The surface in question lies on a bacterial HTH-like domain-containing protein. It is mostly helical, with loop residues and both ends of the chain also taking part. The binder is a nanobody, numbered sequentially rather than by an antibody scheme.

Target sequence: MTEKDLGKILKEMHDKAEEGFESTNILLFGIEFAQIILKQNYKSTNIVRASGLHPSYSIELRKGVKLSKFVRPI

Starting nanobody: DVQLVESGGGLVQAGGSLRLSCAASGFTFSDYFMYWGRQAPGKGREWVSGILGSSGATAYAKSVKGRFTISRDNAKNTLYLQMNNLKPEDTALYYCARLDYGPFFRRYWGQGTQVTVSS

Computed backbone of the complex, before any changes:
Amino acid sequence: MTEKDLGKILKEMHDKAEEGFESTNILLFGIEFAQIILKQNYKSTNIVRASGLHPSYSIELRKGVKLSKFVRPI
Amino acid sequence: DVQLVESGGGLVQAGGSLRLSCAASGFTFSDYFMYWGRQAPGKGREWVSGILGSSGATAYAKSVKGRFTISRDNAKNTLYLQMNNLKPEDTALYYCARLDYGPFFRRYWGQGTQVTVSS
Repeated sequence: MTEKDLGKILKEMHDKAEEGFESTNILLFGIEFAQIILKQNYKSTNIVRASGLHPSYSIELRKGVKLSKFVRPI
Repeated sequence: DVQLVESGGGLVQAGGSLRLSCAASGFTFSDYFMYWGRQAPGKGREWVSGILGSSGATAYAKSVKGRFTISRDNAKNTLYLQMNNLKPEDTALYYCARLDYGPFFRRYWGQGTQVTVSS
């Protein structure tokens, strides 16, 4: 799993979001892939760049990674 | 209701092959990114491979790239993992999962299928 692979997944999650939930899906991506991102010391900016999405989404992605410490799968 | 049911696991010798299946129901299968994960005893869950719903593009963990092949059959609502050249370190409970795209964050995964690779 590379930053480029993660960028492709992020792009799909963003594009498949319900109207008004695009940023929410960026947060959910960060929660879902936090383990990989943290273990590999990947950069949110590189992942967002690889996705082709607006660079400001790196803020939301980073928040999602941080939230993963408090959110657990049901 | 969303359901994911894995099958095709078993005991195999090192160097052998297995094909896992994941039968999906309760959602529009072709719309979703689907992935395989695995969990070995005493270890955390490891992401293995995924396939995009829109393009069918695939991604692999470094440890399995070149040996495992993910595929999907949207007509049969089924996800596959072809595992070749299996190694003892591939021993794990394998599960399929659907990535949630909605505002209601919910993970959907099956019960898993056991793969055991003997040396």

Every structure and outcome here comes from computation, not from an assay. Each design is compared with the working design, the best so far.

## Design 1

If S30D/D31G/G53P went into the binder, would the complex be more or less stable?

Prediction: Less stable. The changes shift a negative charge along CDR1 and put proline into CDR2. Neither this design nor the start docks convincingly, so contacts cannot explain the decline.

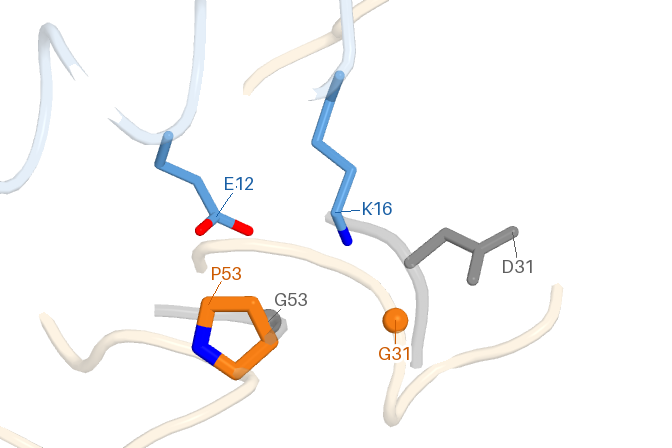
G53P/D31G near target Glu12 and Lys16, with old side chains gray, new ones orange and target residues blue. These views use one predicted model apiece and draw its polar contacts as dashes; the text counts only contacts that most of the models share.

## Design 2

Before I order L52E/L99R, does it hurt binding?

Prediction: Yes, binding suffers. Leucines in CDR2 and CDR3 become charged. Losing hydrophobic surface may be the cost, but there is no reliable pose to check.

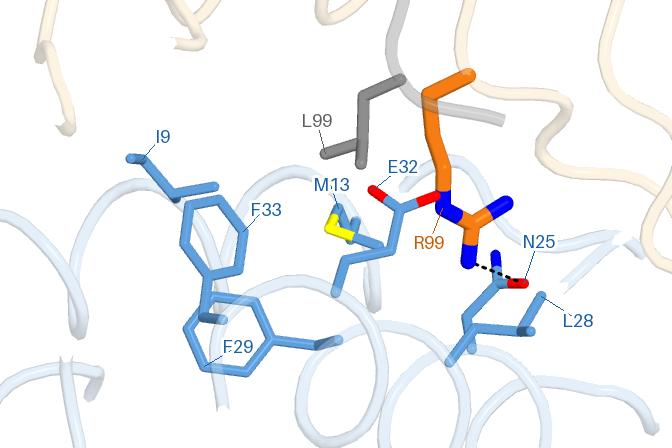
L99R near target Met13, Glu32 and Phe33.

## Design 3

How does D31G/F33L/A57V rate for binding?

Prediction: Harmful, most likely. CDR1 loses a charge and an aromatic ring while CDR2 gains bulk. The binder's placement stays uncertain, and no single change can be blamed.

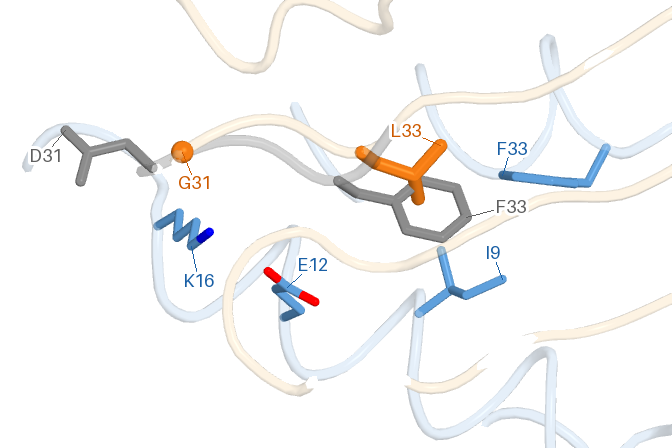
F33L/D31G near target Ile9, Glu12 and Lys16.

## Design 4

Would P103R/R107S be worth keeping?

Prediction: No, binding declines. CDR3 loses a rigid proline and has an arginine relocated, with no dependable contacts to say which matters.

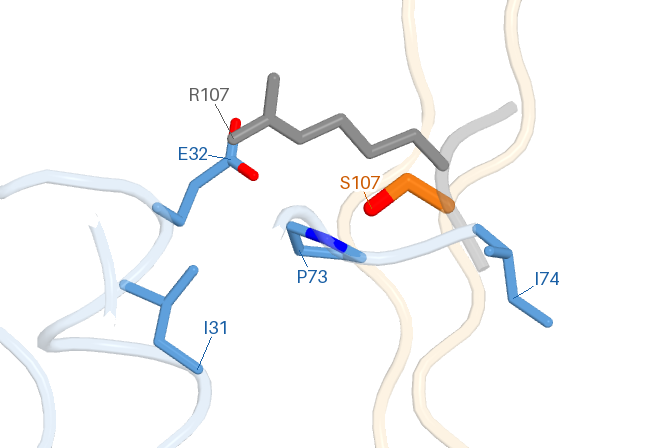
R107S near target Glu32, Pro73 and Ile74.

## Design 5

Would L99T make the complex more or less stable?

Prediction: About equally stable. A smaller, polar side chain in CDR3 leaves the pose unresolved, and the change is not kept.

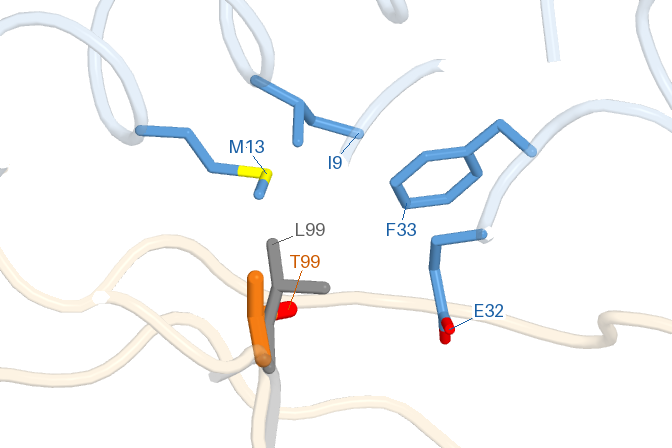
L99T near target Met13, Glu32 and Phe33.

## Design 6

Before F33L/G53P goes on the order sheet, does it hurt binding?

Prediction: Yes, it does. Proline may restrict CDR2 unfavorably, but it arrives with a CDR1 change and neither version docks reliably. The start remains the working design.

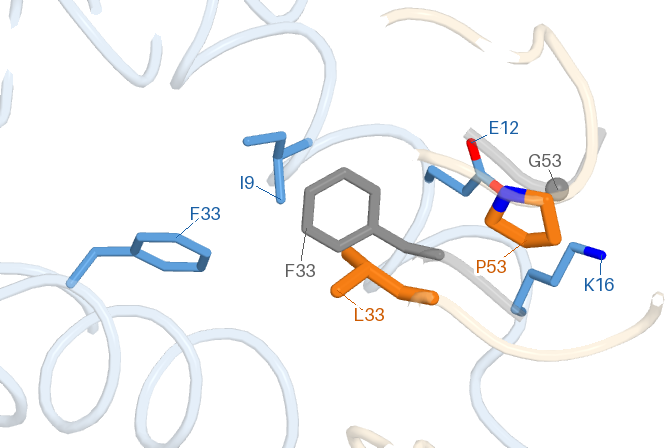
F33L/G53P near target Ile9, Glu12 and Lys16.

## Design 7

How does G53A/A57S rate as a modification?

Prediction: Beneficial, most likely, and both changes are kept. A well-defined pose appears, with a backbone hydrogen bond from CDR2's Ala53 to target Glu12. Binder Ser57 makes no lasting contact. Alanine, less flexible than glycine, may steady the loop, though neither change is tested alone.

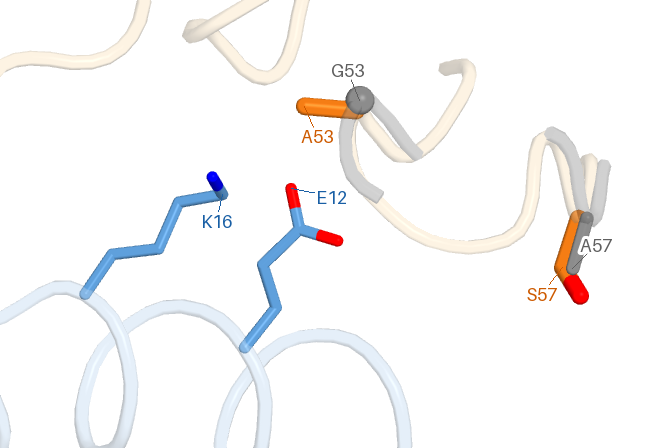
G53A/A57S with target Glu12 and Lys16.

## Design 8

If S55H/G102Y/P103Y were adopted, would it be worth keeping?

Prediction: No, binding declines. In the working design, Ser55 grazes target Glu12, Gly102 makes a backbone hydrogen bond to target Asn25, and Pro103 rests against target Phe21. With three larger side chains the pose becomes uncertain, perhaps through crowding.

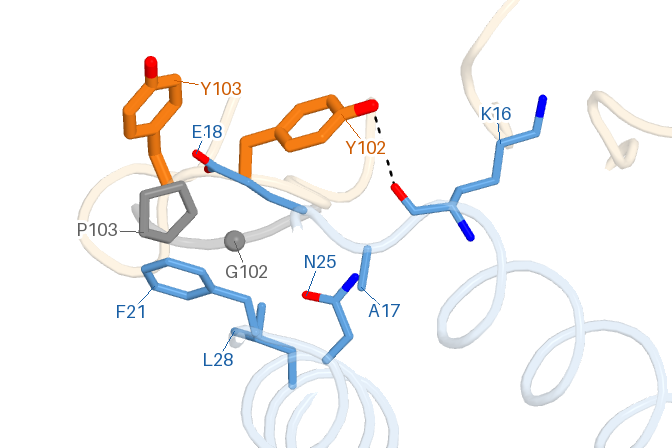
G102Y/P103Y near target Glu18, Phe21 and Asn25.

## Design 9

With F33L alone, would the complex be more or less stable?

Prediction: More stable, so Leu33 joins the working design. This CDR1 leucine packs against target Ile9 as the phenylalanine does, while binder Leu52 loses its contact there. Leucine may fit more comfortably, but the contacts show no obvious gain.

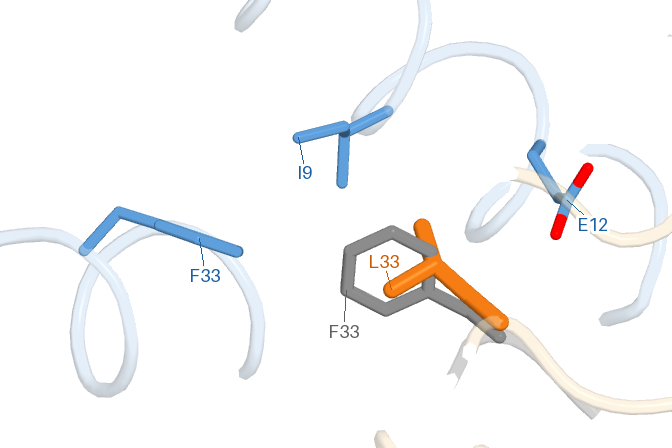
F33L near target Ile9, Glu12 and Phe33.

## Design 10

Before I order L52R, does it hurt binding?

Prediction: Yes, severely. CDR2's Leu52 lies against target Lys8 and Glu12, and with arginine no clear pose survives. Although arginine could pair with the glutamate, its length and its charge beside the lysine may outweigh that.

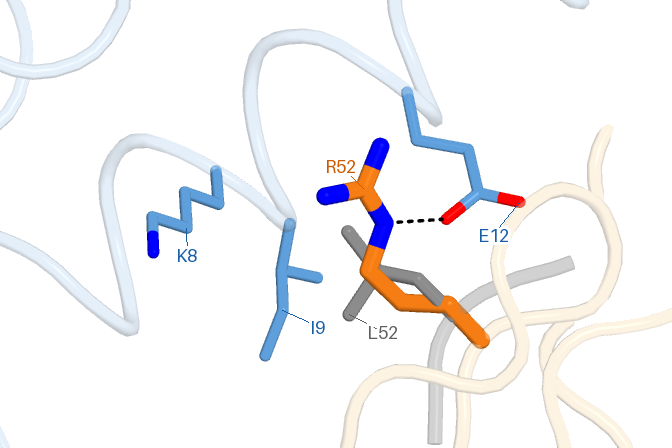
L52R near target Lys8, Ile9 and Glu12.

## Design 11

How does Y101E rate for binding?

Prediction: Very harmful, most likely. CDR3's Tyr101 hydrogen-bonds to target Glu12 and packs against target Met13 and Lys16. Glutamate leaves the docking uncertain, plausibly because it removes the ring and brings two negative charges together.

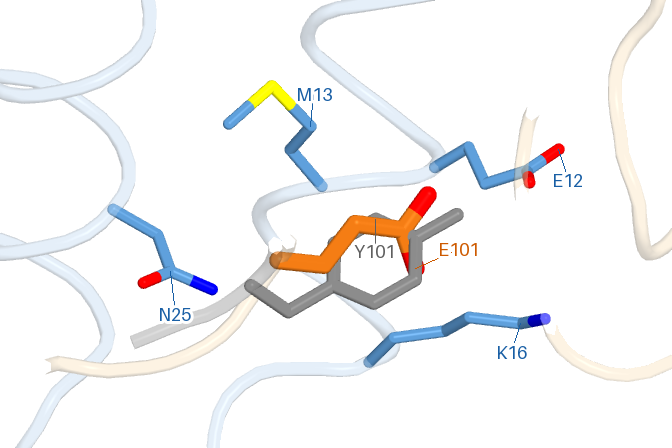
Y101E near target Glu12, Met13 and Lys16.

## Design 12

Would L99T/Y101F/F104N be worth keeping?

Prediction: Yes, binding improves, and all three CDR3 changes carry forward. Leu99 packs against target Met13, Glu32 and Phe33, whereas Thr99 touches only Glu32 and adds a hydrogen bond to it. Without the hydroxyl, binder Phe101 leaves target Glu12 and Lys16, keeps Met13 and reaches Leu28, Phe29 and Glu32, a largely hydrophobic patch.

Binder position 104 has no steady contact either way. Elsewhere, binder Leu33 gains target Met13 and binder Leu52 regains target Ile9. Better matching of polar and nonpolar groups may explain the gain, but the credit belongs to the set.

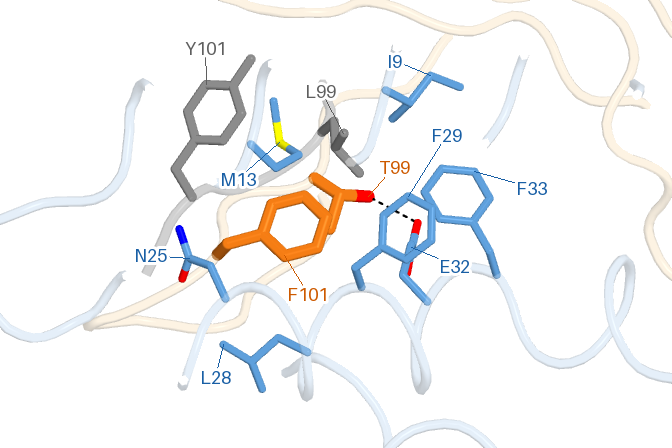
Y101F/L99T near target Met13, Leu28, Phe29 and Glu32.

## Design 13

Would S30D/A53V/T99L make the complex more or less stable?

Prediction: Much less stable, with no settled pose. Leucine cannot make binder Thr99's hydrogen bond to target Glu32, and valine may crowd the spot where binder Ala53 bonds to target Glu12. Binder Ser30 has no regular contact to lose. These effects cannot be separated.

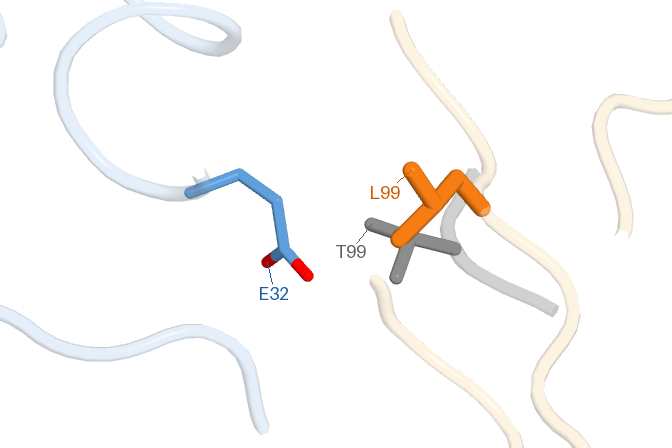
T99L beside target Glu32.

## Design 14

Before F101W/R106K is ordered, does it hurt binding?

Prediction: Yes, badly. In CDR3, Trp101 keeps target Met13, Phe29 and Glu32 but loses Leu28, and Lys106 only brushes target Ile74, where arginine packs. Both changes look conservative, yet either could loosen a close fit.

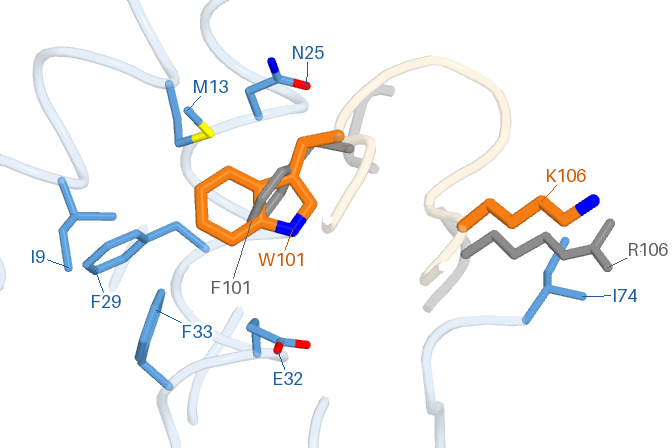
F101W/R106K near target Met13, Phe29, Glu32 and Ile74.

## Design 15

How does A53H/R106E rate as a modification?

Prediction: Very harmful, most likely. The binder no longer docks with confidence. Histidine may be too large where binder Ala53 meets target Glu12, or glutamate may poorly replace binder Arg106 against target Ile74.

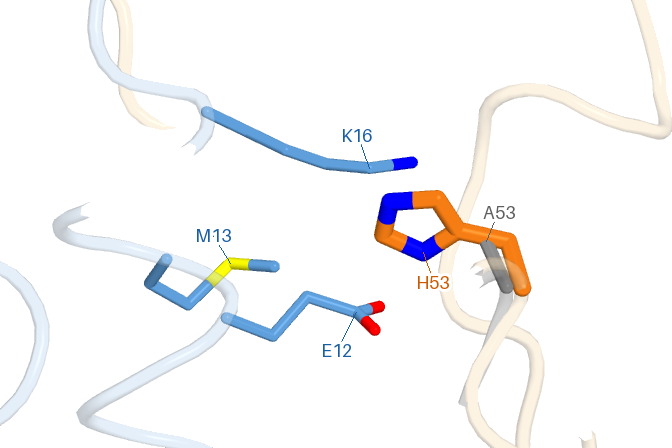
A53H laid onto the earlier design's pose, near target Glu12, Met13 and Lys16.

## Design 16

If A53P were adopted, would it be worth keeping?

Prediction: No, binding declines. The backbone hydrogen bond to target Glu12 gives way to simple packing, and binder Leu33 loses target Ile9 and Met13. Proline has no backbone NH to donate, a likely reason the bond disappears.

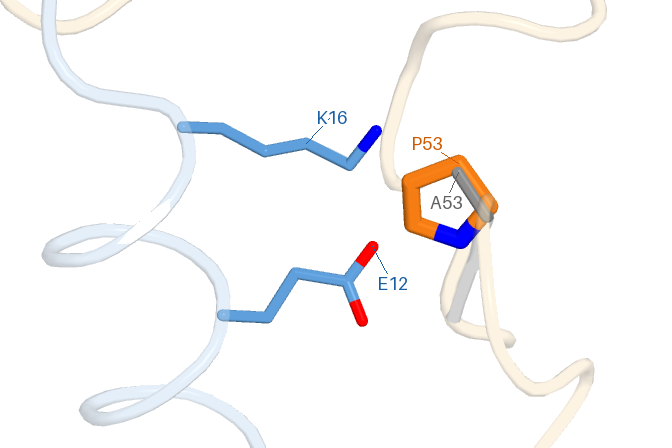
A53P near target Glu12 and Lys16.

## Design 17

If F29L went into the binder, would the complex be more or less stable?

Prediction: More stable, and the change is kept. Neither residue at this CDR1 position touches the target consistently, and binder Leu33 loses target Ile9. The contacts do not explain the gain, though an effect on loop shape is possible.

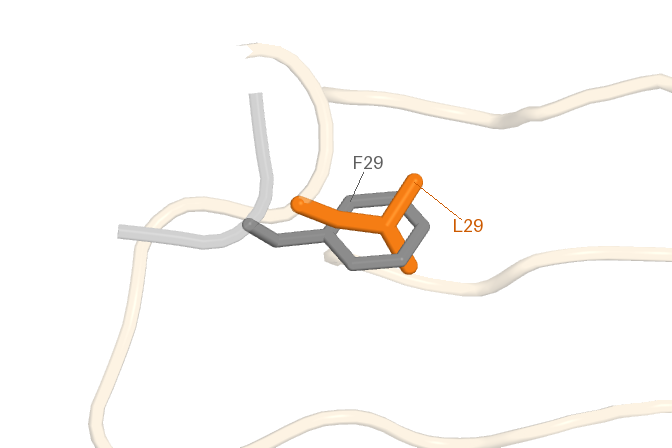
F29L, with no target residue close enough to draw.

## Design 18

Before I order F105L, does it hurt binding?

Prediction: Yes, greatly. CDR3's Phe105 nestles among target Leu28, Ile31, Val71, Arg72 and Pro73, and its backbone hydrogen-bonds with that of target Ile74. Leucine gives no reliable pose, suggesting that this site needs the broad ring as well as hydrophobicity.

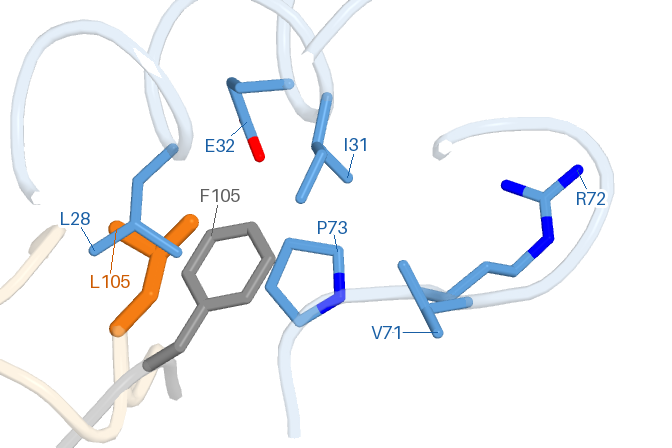
F105L near target Leu28, Ile31, Val71 and Pro73.

## Design 19

How does F101L/R106K rate for binding?

Prediction: Very harmful, most likely. The pose that sets binder Phe101 on its hydrophobic patch and binder Arg106 on target Ile74 becomes uncertain. Leucine may underfill the patch, but R106K also appears in Design 14 and could account for both losses.

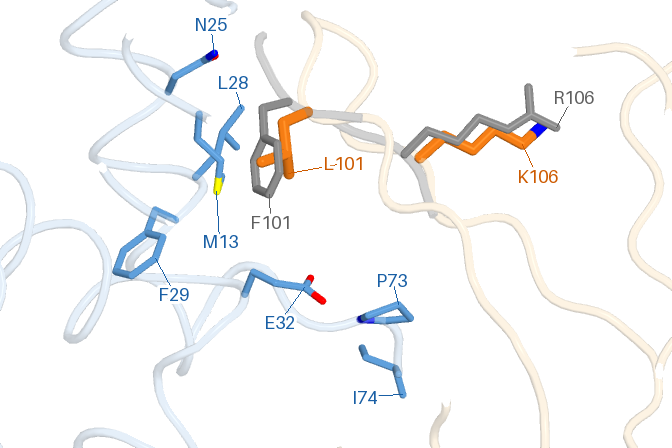
F101L/R106K near target Met13, Leu28, Phe29 and Ile74.

## The resulting design

The best design is Design 17, which carries F29L/F33L/G53A/A57S/L99T/Y101F/F104N. It has a confidently modelled interface and is predicted to bind far better than the start.

Final sequence: DVQLVESGGGLVQAGGSLRLSCAASGFTLSDYLMYWGRQAPGKGREWVSGILASSGSTAYAKSVKGRFTISRDNAKNTLYLQMNNLKPEDTALYYCARTDFGPNFRRYWGQGTQVTVSS

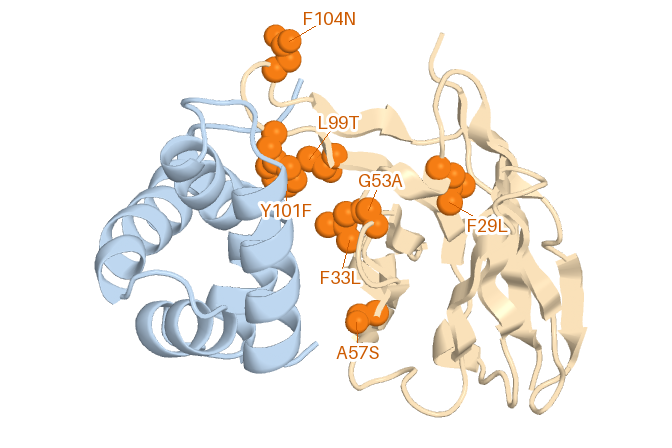
The whole final complex, with the target pale blue, the binder pale orange and side chains that differ from the start as orange spheres.

## What this target wants

The predictions favor a CDR3 that covers hydrophobic surface while satisfying nearby polar groups. Binder Phe105 bridges helical residues and the target's tail, and binder Phe101 covers target Met13, Leu28 and Phe29. Target Glu32 takes hydrogen bonds from binder Tyr35 and Thr99 and a salt bridge from binder Arg107. Target Ile74 pairs with the backbone of binder residues 105 and 107, while Arg106 packs against it.

Elsewhere on the binder, they favor leucine at 33 and 52 and a small alanine at 53, whose backbone joins that of Ser54 in bonding to target Glu12. Framework residues Trp47 and Tyr60 extend the interface to target Met1, though neither is varied.

The clearest things to avoid, from single changes, are arginine at binder position 52, proline at 53, glutamate at 101 and leucine at 105. Less certainly, because the changes come in groups, the predictions favor keeping binder Gly102, Pro103 and Arg106 and avoiding bulk at 53.